A nanobody on a helical surface of glucokinase

The surface considered here, on Zymomonas mobilis glucokinase (UniProt P21908), consisted mostly of helices, with a few residues from adjoining loops. It mixed acidic and basic side chains with aliphatic ones.

Target sequence: MEIVAIDIGGTHARFSIAEVSNGRVLSLGEETTFKTAEHASLQLAWERFGEKLGRPLPRAAAIAWAGPVHGEVLKLTNNPWVLRPATLNEKLDIDTHVLINDFGAVAHAVAHMDSSYLDHICGPDEALPSDGVITILGPGTGLGVAHLLRTEGRYFVIETEGGHIDFAPLDRLEDKILARLRERFRRVSIERIISGPGLGNIYEALAAIEGVPFSLLDDIKLWQMALEGKDNLAEAALDRFCLSLGAIAGDLALAQGATSVVIGGGVGLRIASHLPESGFRQRFVSKGRFERVMSKIPVKLITYPQPGLLGAAAAYANKYSEVE

Starting nanobody sequence: EVQLVESGGRLVRTGGSLRLSCAASGQRMAGHAMGWFRQAPGKEREVVAAINWGGVYTWHADFVKGRFTISRDNAKNTVYLQMNSLKPEDTAVYYCAAGSYYNTLSMYDYWGQGTQVTVSS

All structures and binding outcomes described here came from computation, and none was measured. Each trial made one or more substitutions in the parent, the best nanobody up to that point. The first parent, the starting design, could not be placed on the target with confidence.

Trial 1 changed H to Y at position 32, in CDR1, and W to R at position 53, in CDR2, and computed binding probably went down. The pair enlarged one ring and exchanged another for a flexible cation. Neither variant nor parent had a reliable pose, so contacts offered no explanation, and the parent was kept.

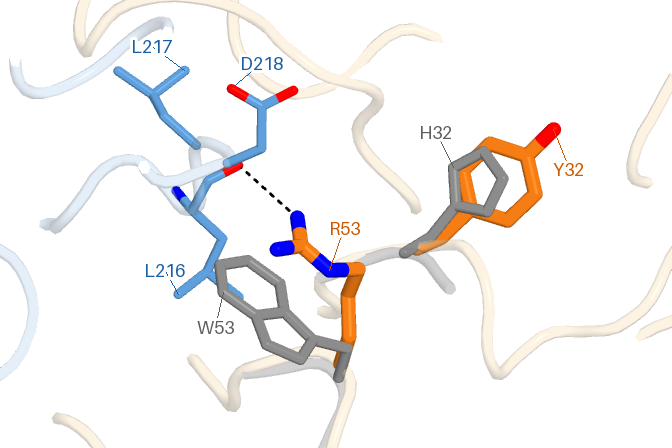
H to Y at position 32 and W to R at position 53 near target L216, L217 and D218, with the parent overlaid on the new pose, old side chains gray, new ones orange and target residues blue. The close-ups each come from a single predicted structure, whose polar contacts are dashed; the text counts only contacts that most of the models share.

Trial 2, R to Q at position 28 in CDR1, was expected to hurt, though with some doubt. Glutamine preserved polarity but removed a positive charge. With both poses uncertain, no lost partner could be identified, and arginine stayed.

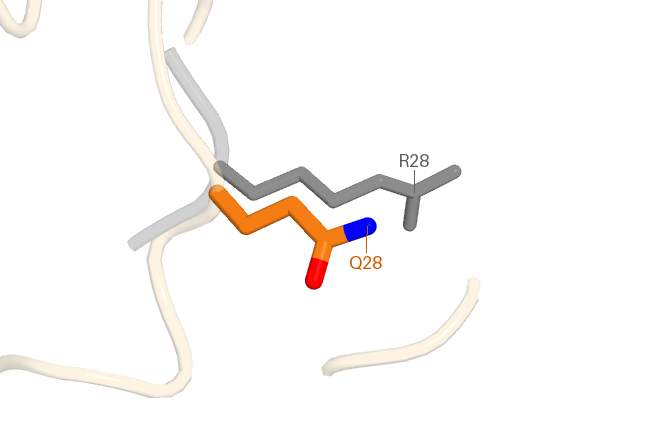
R to Q at position 28, with the parent overlaid on the new pose and no target residue near enough to draw.

Trial 3 combined M to N at position 29 with H to F at position 32, and the modelled interface probably deteriorated. One CDR1 site became more polar and the other more hydrophobic, but there was again no dependable structure to interpret. Neither substitution was retained.

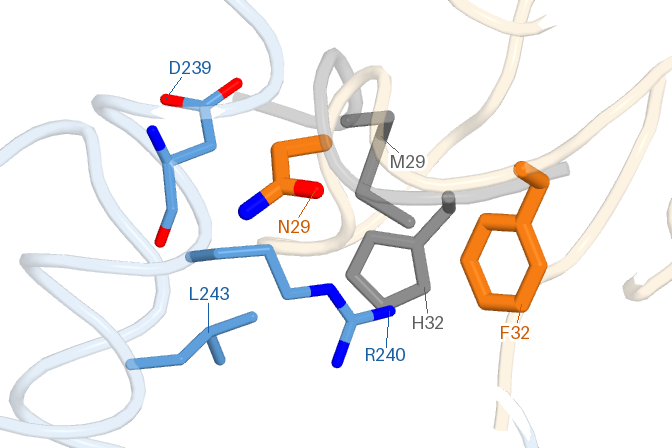
M to N at position 29 and H to F at position 32, with target D239, R240 and L243.

Trial 4 paired H to Y at position 32 with M to E at position 107, in CDR3, and the variant was predicted to bind far more tightly. A confident pose emerged, in which binder Y32 rested against target L243 and binder E107 formed a salt bridge with target R172. The larger ring plausibly suited the leucine, and glutamate supplied a complementary charge that methionine lacked. Their shares of the gain could not be separated, and both entered the parent.

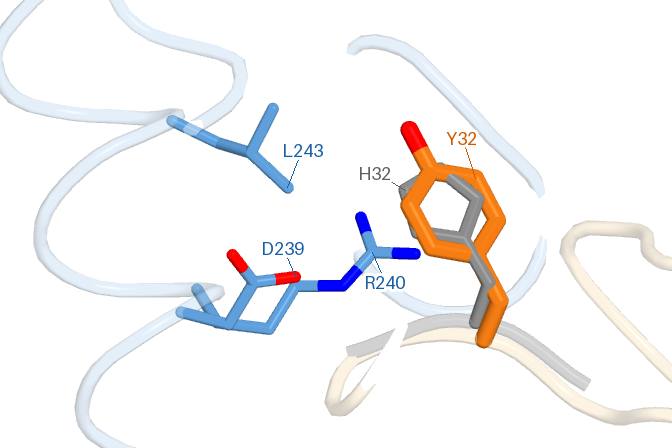
H to Y at position 32, with target D239, R240 and L243.

Trial 5, V to H at position 56 in CDR2, left computed binding about the same. Valine had touched target V212 while its backbone hydrogen-bonded to target E210. Histidine preserved both contacts, added a hydrogen bond to E210 and reached target L233. However, binder W53 lost its hydrogen bond to the backbone of target L206, and binder Y57 lost its hold on E210. Gains and losses may have cancelled, and the parent stood.

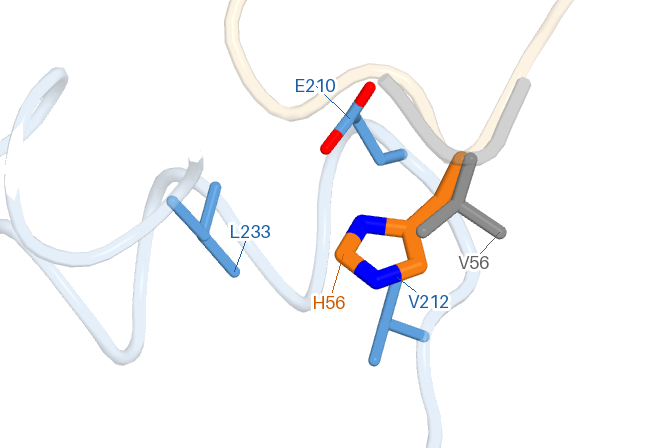
V to H at position 56, with target E210, V212 and L233.

Trial 6, V to M at position 56, made little difference to predicted binding. Methionine kept valine's contacts and also lay against target E210, but binder Y57 no longer packed there, and the hydrogen bond from binder W53 to target L206 disappeared. A longer side chain again seemed to gain contact at its neighbours' expense, and it was not adopted.

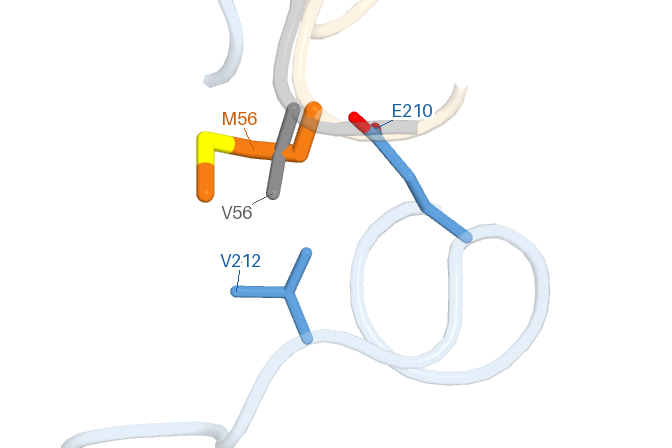
V to M at position 56, with target E210 and V212.

Trial 7 changed R to H at position 28 and G to W at position 54, which was predicted to diminish binding greatly. In the parent, R28 lay against target H274 and E277, holding the latter through a salt bridge and a backbone hydrogen bond, while the backbone of binder G54 bonded to target E210. The variant had no reliable pose and was dropped. Loss of the charge pair, crowding of CDR2 by the indole, or both could have been responsible.

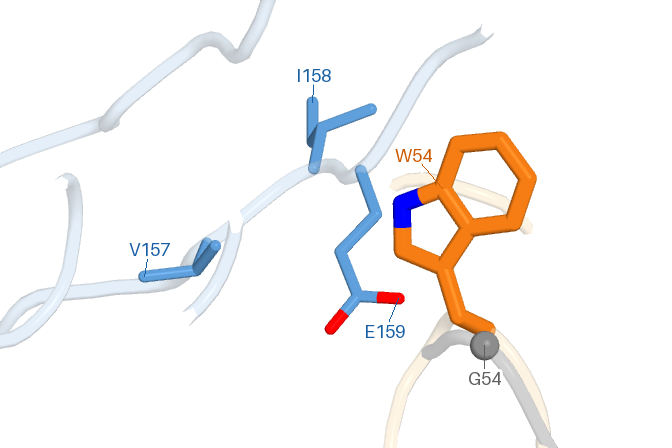
G to W at position 54 near target V157, I158 and E159, with the parent overlaid on the new pose.

Trial 8 changed Q to K at position 27, in CDR1, and computed binding fell sharply. Glutamine had fitted against target loop residues S278 and G279, whereas the lysine variant could not be placed confidently. This close approach may have favored a neutral amide over a longer, charged side chain. The parent kept Q27.

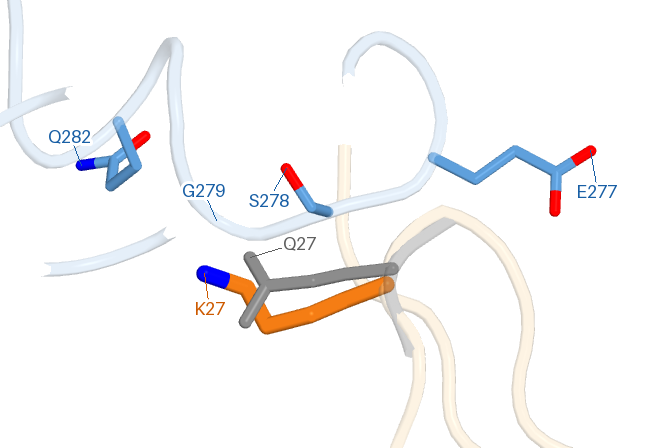
Q to K at position 27, with target E277, S278, G279 and Q282.

Trial 9 combined Y to H at position 32 with S to N at position 100, in CDR3, and was expected to hurt badly. The tyrosine had contacted target L243 and the serine target D171, but the variant's pose was uncertain. Histidine may have covered the leucine less well, or asparagine may have been too large for its site. Both were discarded.

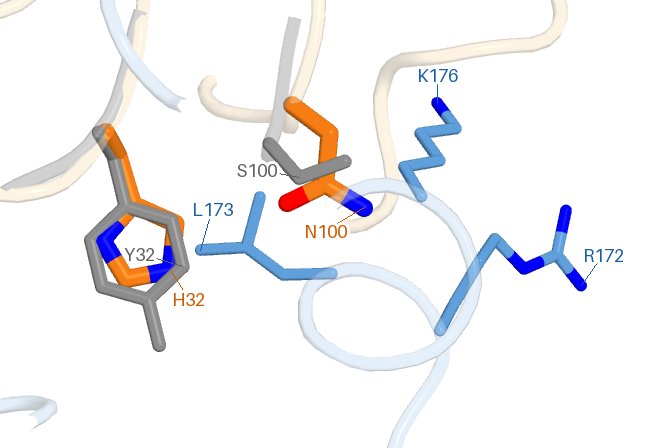
Y to H at position 32 and S to N at position 100, with target R172, L173 and K176 and the parent overlaid on the new pose.

Trial 10 changed V to G at position 56 and Y to W at position 101, in CDR3, and the modelled interface improved. Tyrosine had lain against target R172 and K176, and tryptophan extended that contact to L173 and I209. Glycine kept the backbone hydrogen bond to target E210 but gave up target V212, and binder Y57 stopped packing against E210. The broader hydrophobic coverage of the indole was a plausible cause, although neither substitution was tested alone. This variant became the parent.

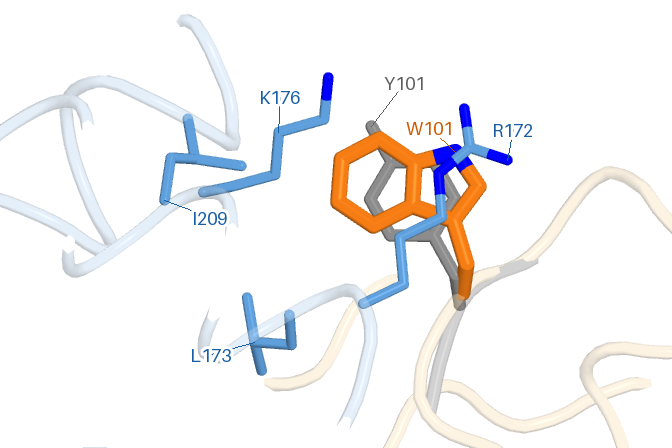
Y to W at position 101, with target R172, L173, K176 and I209.

Trial 11, N to S at position 52 in CDR2 with N to E at position 103 in CDR3, was predicted to boost binding greatly. Binder N52 had only rested against target E210, whereas serine also hydrogen-bonded to it. Binder N103 had lacked a steady partner, whereas glutamate formed a salt bridge with target R172. Elsewhere in the binder, Y57 regained its packing on E210, S100 gained a backbone hydrogen bond with target L173, and G55 lost its bond to E210. Better polar pairing in either loop could have explained the gain, and both substitutions were carried forward.

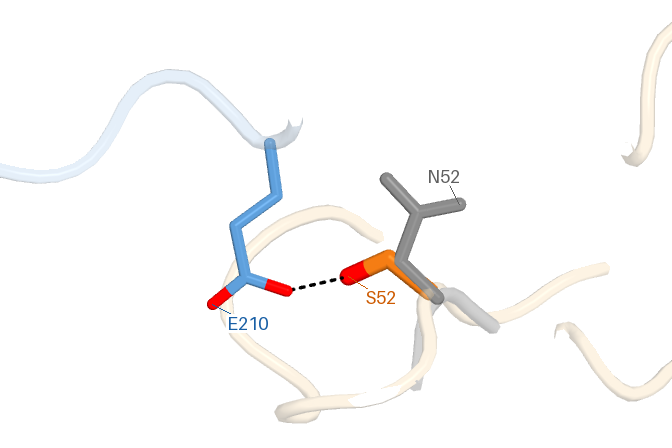
N to S at position 52, with target E210.

Trial 12 changed G to R at both positions 55 and 56, and the variant was predicted to bind far more weakly. Binder G55 had only grazed target E210, while G56 bonded to it through the backbone. Despite that nearby acid, the arginines gave no trustworthy pose. Since position 56 had earlier tolerated larger residues, the added charge or the loss of glycine's flexibility at position 55 seemed likelier causes than bulk at 56. The glycines stayed.

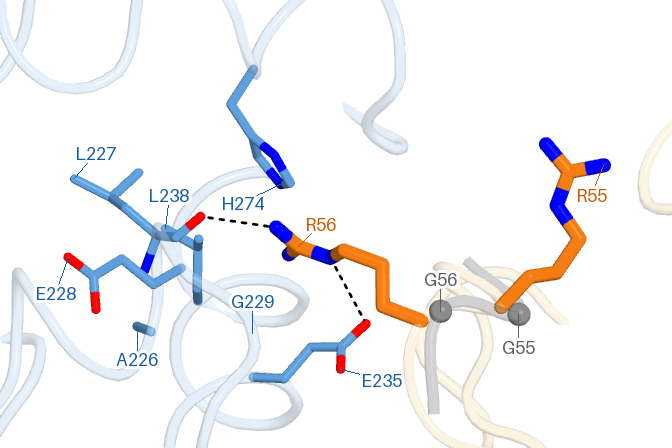
G to R at positions 55 and 56 near target residues including E228, E235 and H274, with the parent overlaid on the new pose.

Trial 13 paired W to F at position 53 with G to L at position 54, and the modelled interface deteriorated severely. Phenylalanine still touched target L173, L206 and E210, but lost tryptophan's reach to I209 and A236 and its hydrogen bonds to L206 and E210. Leucine kept the backbone bond to E210 and added packing there and on target N232 and L233. CDR1 contacts also shifted, with binder R28 losing its salt bridge to target E277. The smaller ring, displacement by the leucine, or both may have unsettled the fit, and the parent was retained.

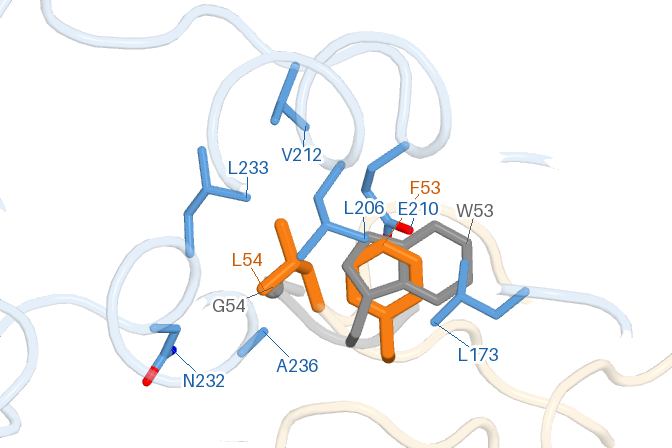
W to F at position 53 and G to L at position 54, with target residues including L173, L206, E210 and L233.

Trial 14 changed S to F at position 100, and computed binding went down. Both residues contacted target D171, but only serine made hydrogen bonds to the backbone of target R172 and L173. Binder W101, Y57 and R28 also lost contacts with target R172, E210 and E235, respectively. A bulky ring without a hydroxyl probably suited this close polar fit poorly, and serine was kept.

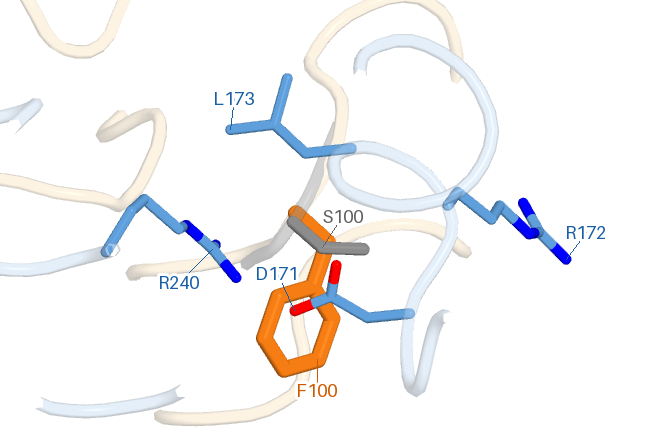
S to F at position 100, with target D171, R172, L173 and R240.

The best design was the variant from trial 11, predicted to bind far more tightly than the start. It carried Y32, S52, G56, W101, E103 and E107.

Final nanobody sequence: EVQLVESGGRLVRTGGSLRLSCAASGQRMAGYAMGWFRQAPGKEREVVAAISWGGGYTWHADFVKGRFTISRDNAKNTVYLQMNSLKPEDTAVYYCAAGSWYETLSEYDYWGQGTQVTVSS

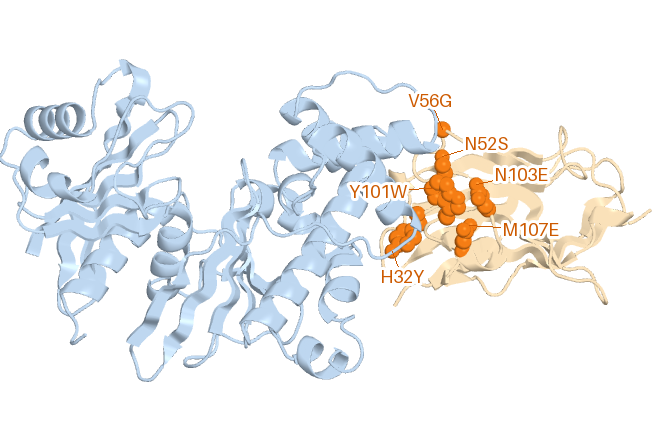
The whole final complex, with the target pale blue, the binder pale orange and side chains that differ from the start as orange spheres.

Overall, the predictions favored a binder with acidic residues at positions 103 and 107 facing target R172, tryptophans at 53 and 101 covering the aliphatic patch around target L173 and I209, and tyrosine at 32 against target L243. Small residues suited the close polar contacts: serine at 52 and glycines at 54 and 56 around target E210, and serine at 100 against the target backbone. Binder Q27 and R28 supplied a neutral amide beside target S278 and G279 and a cation for target E235 and E277. Several of these preferences rested on paired substitutions.

The predictions disfavored lysine at binder position 27 and phenylalanine at 100, each tested alone. They also went against combinations that replaced R28, Y32 or W53, put bulk at 54, or placed arginines at 55 and 56. Extra side-chain contact at position 56 brought no predicted benefit.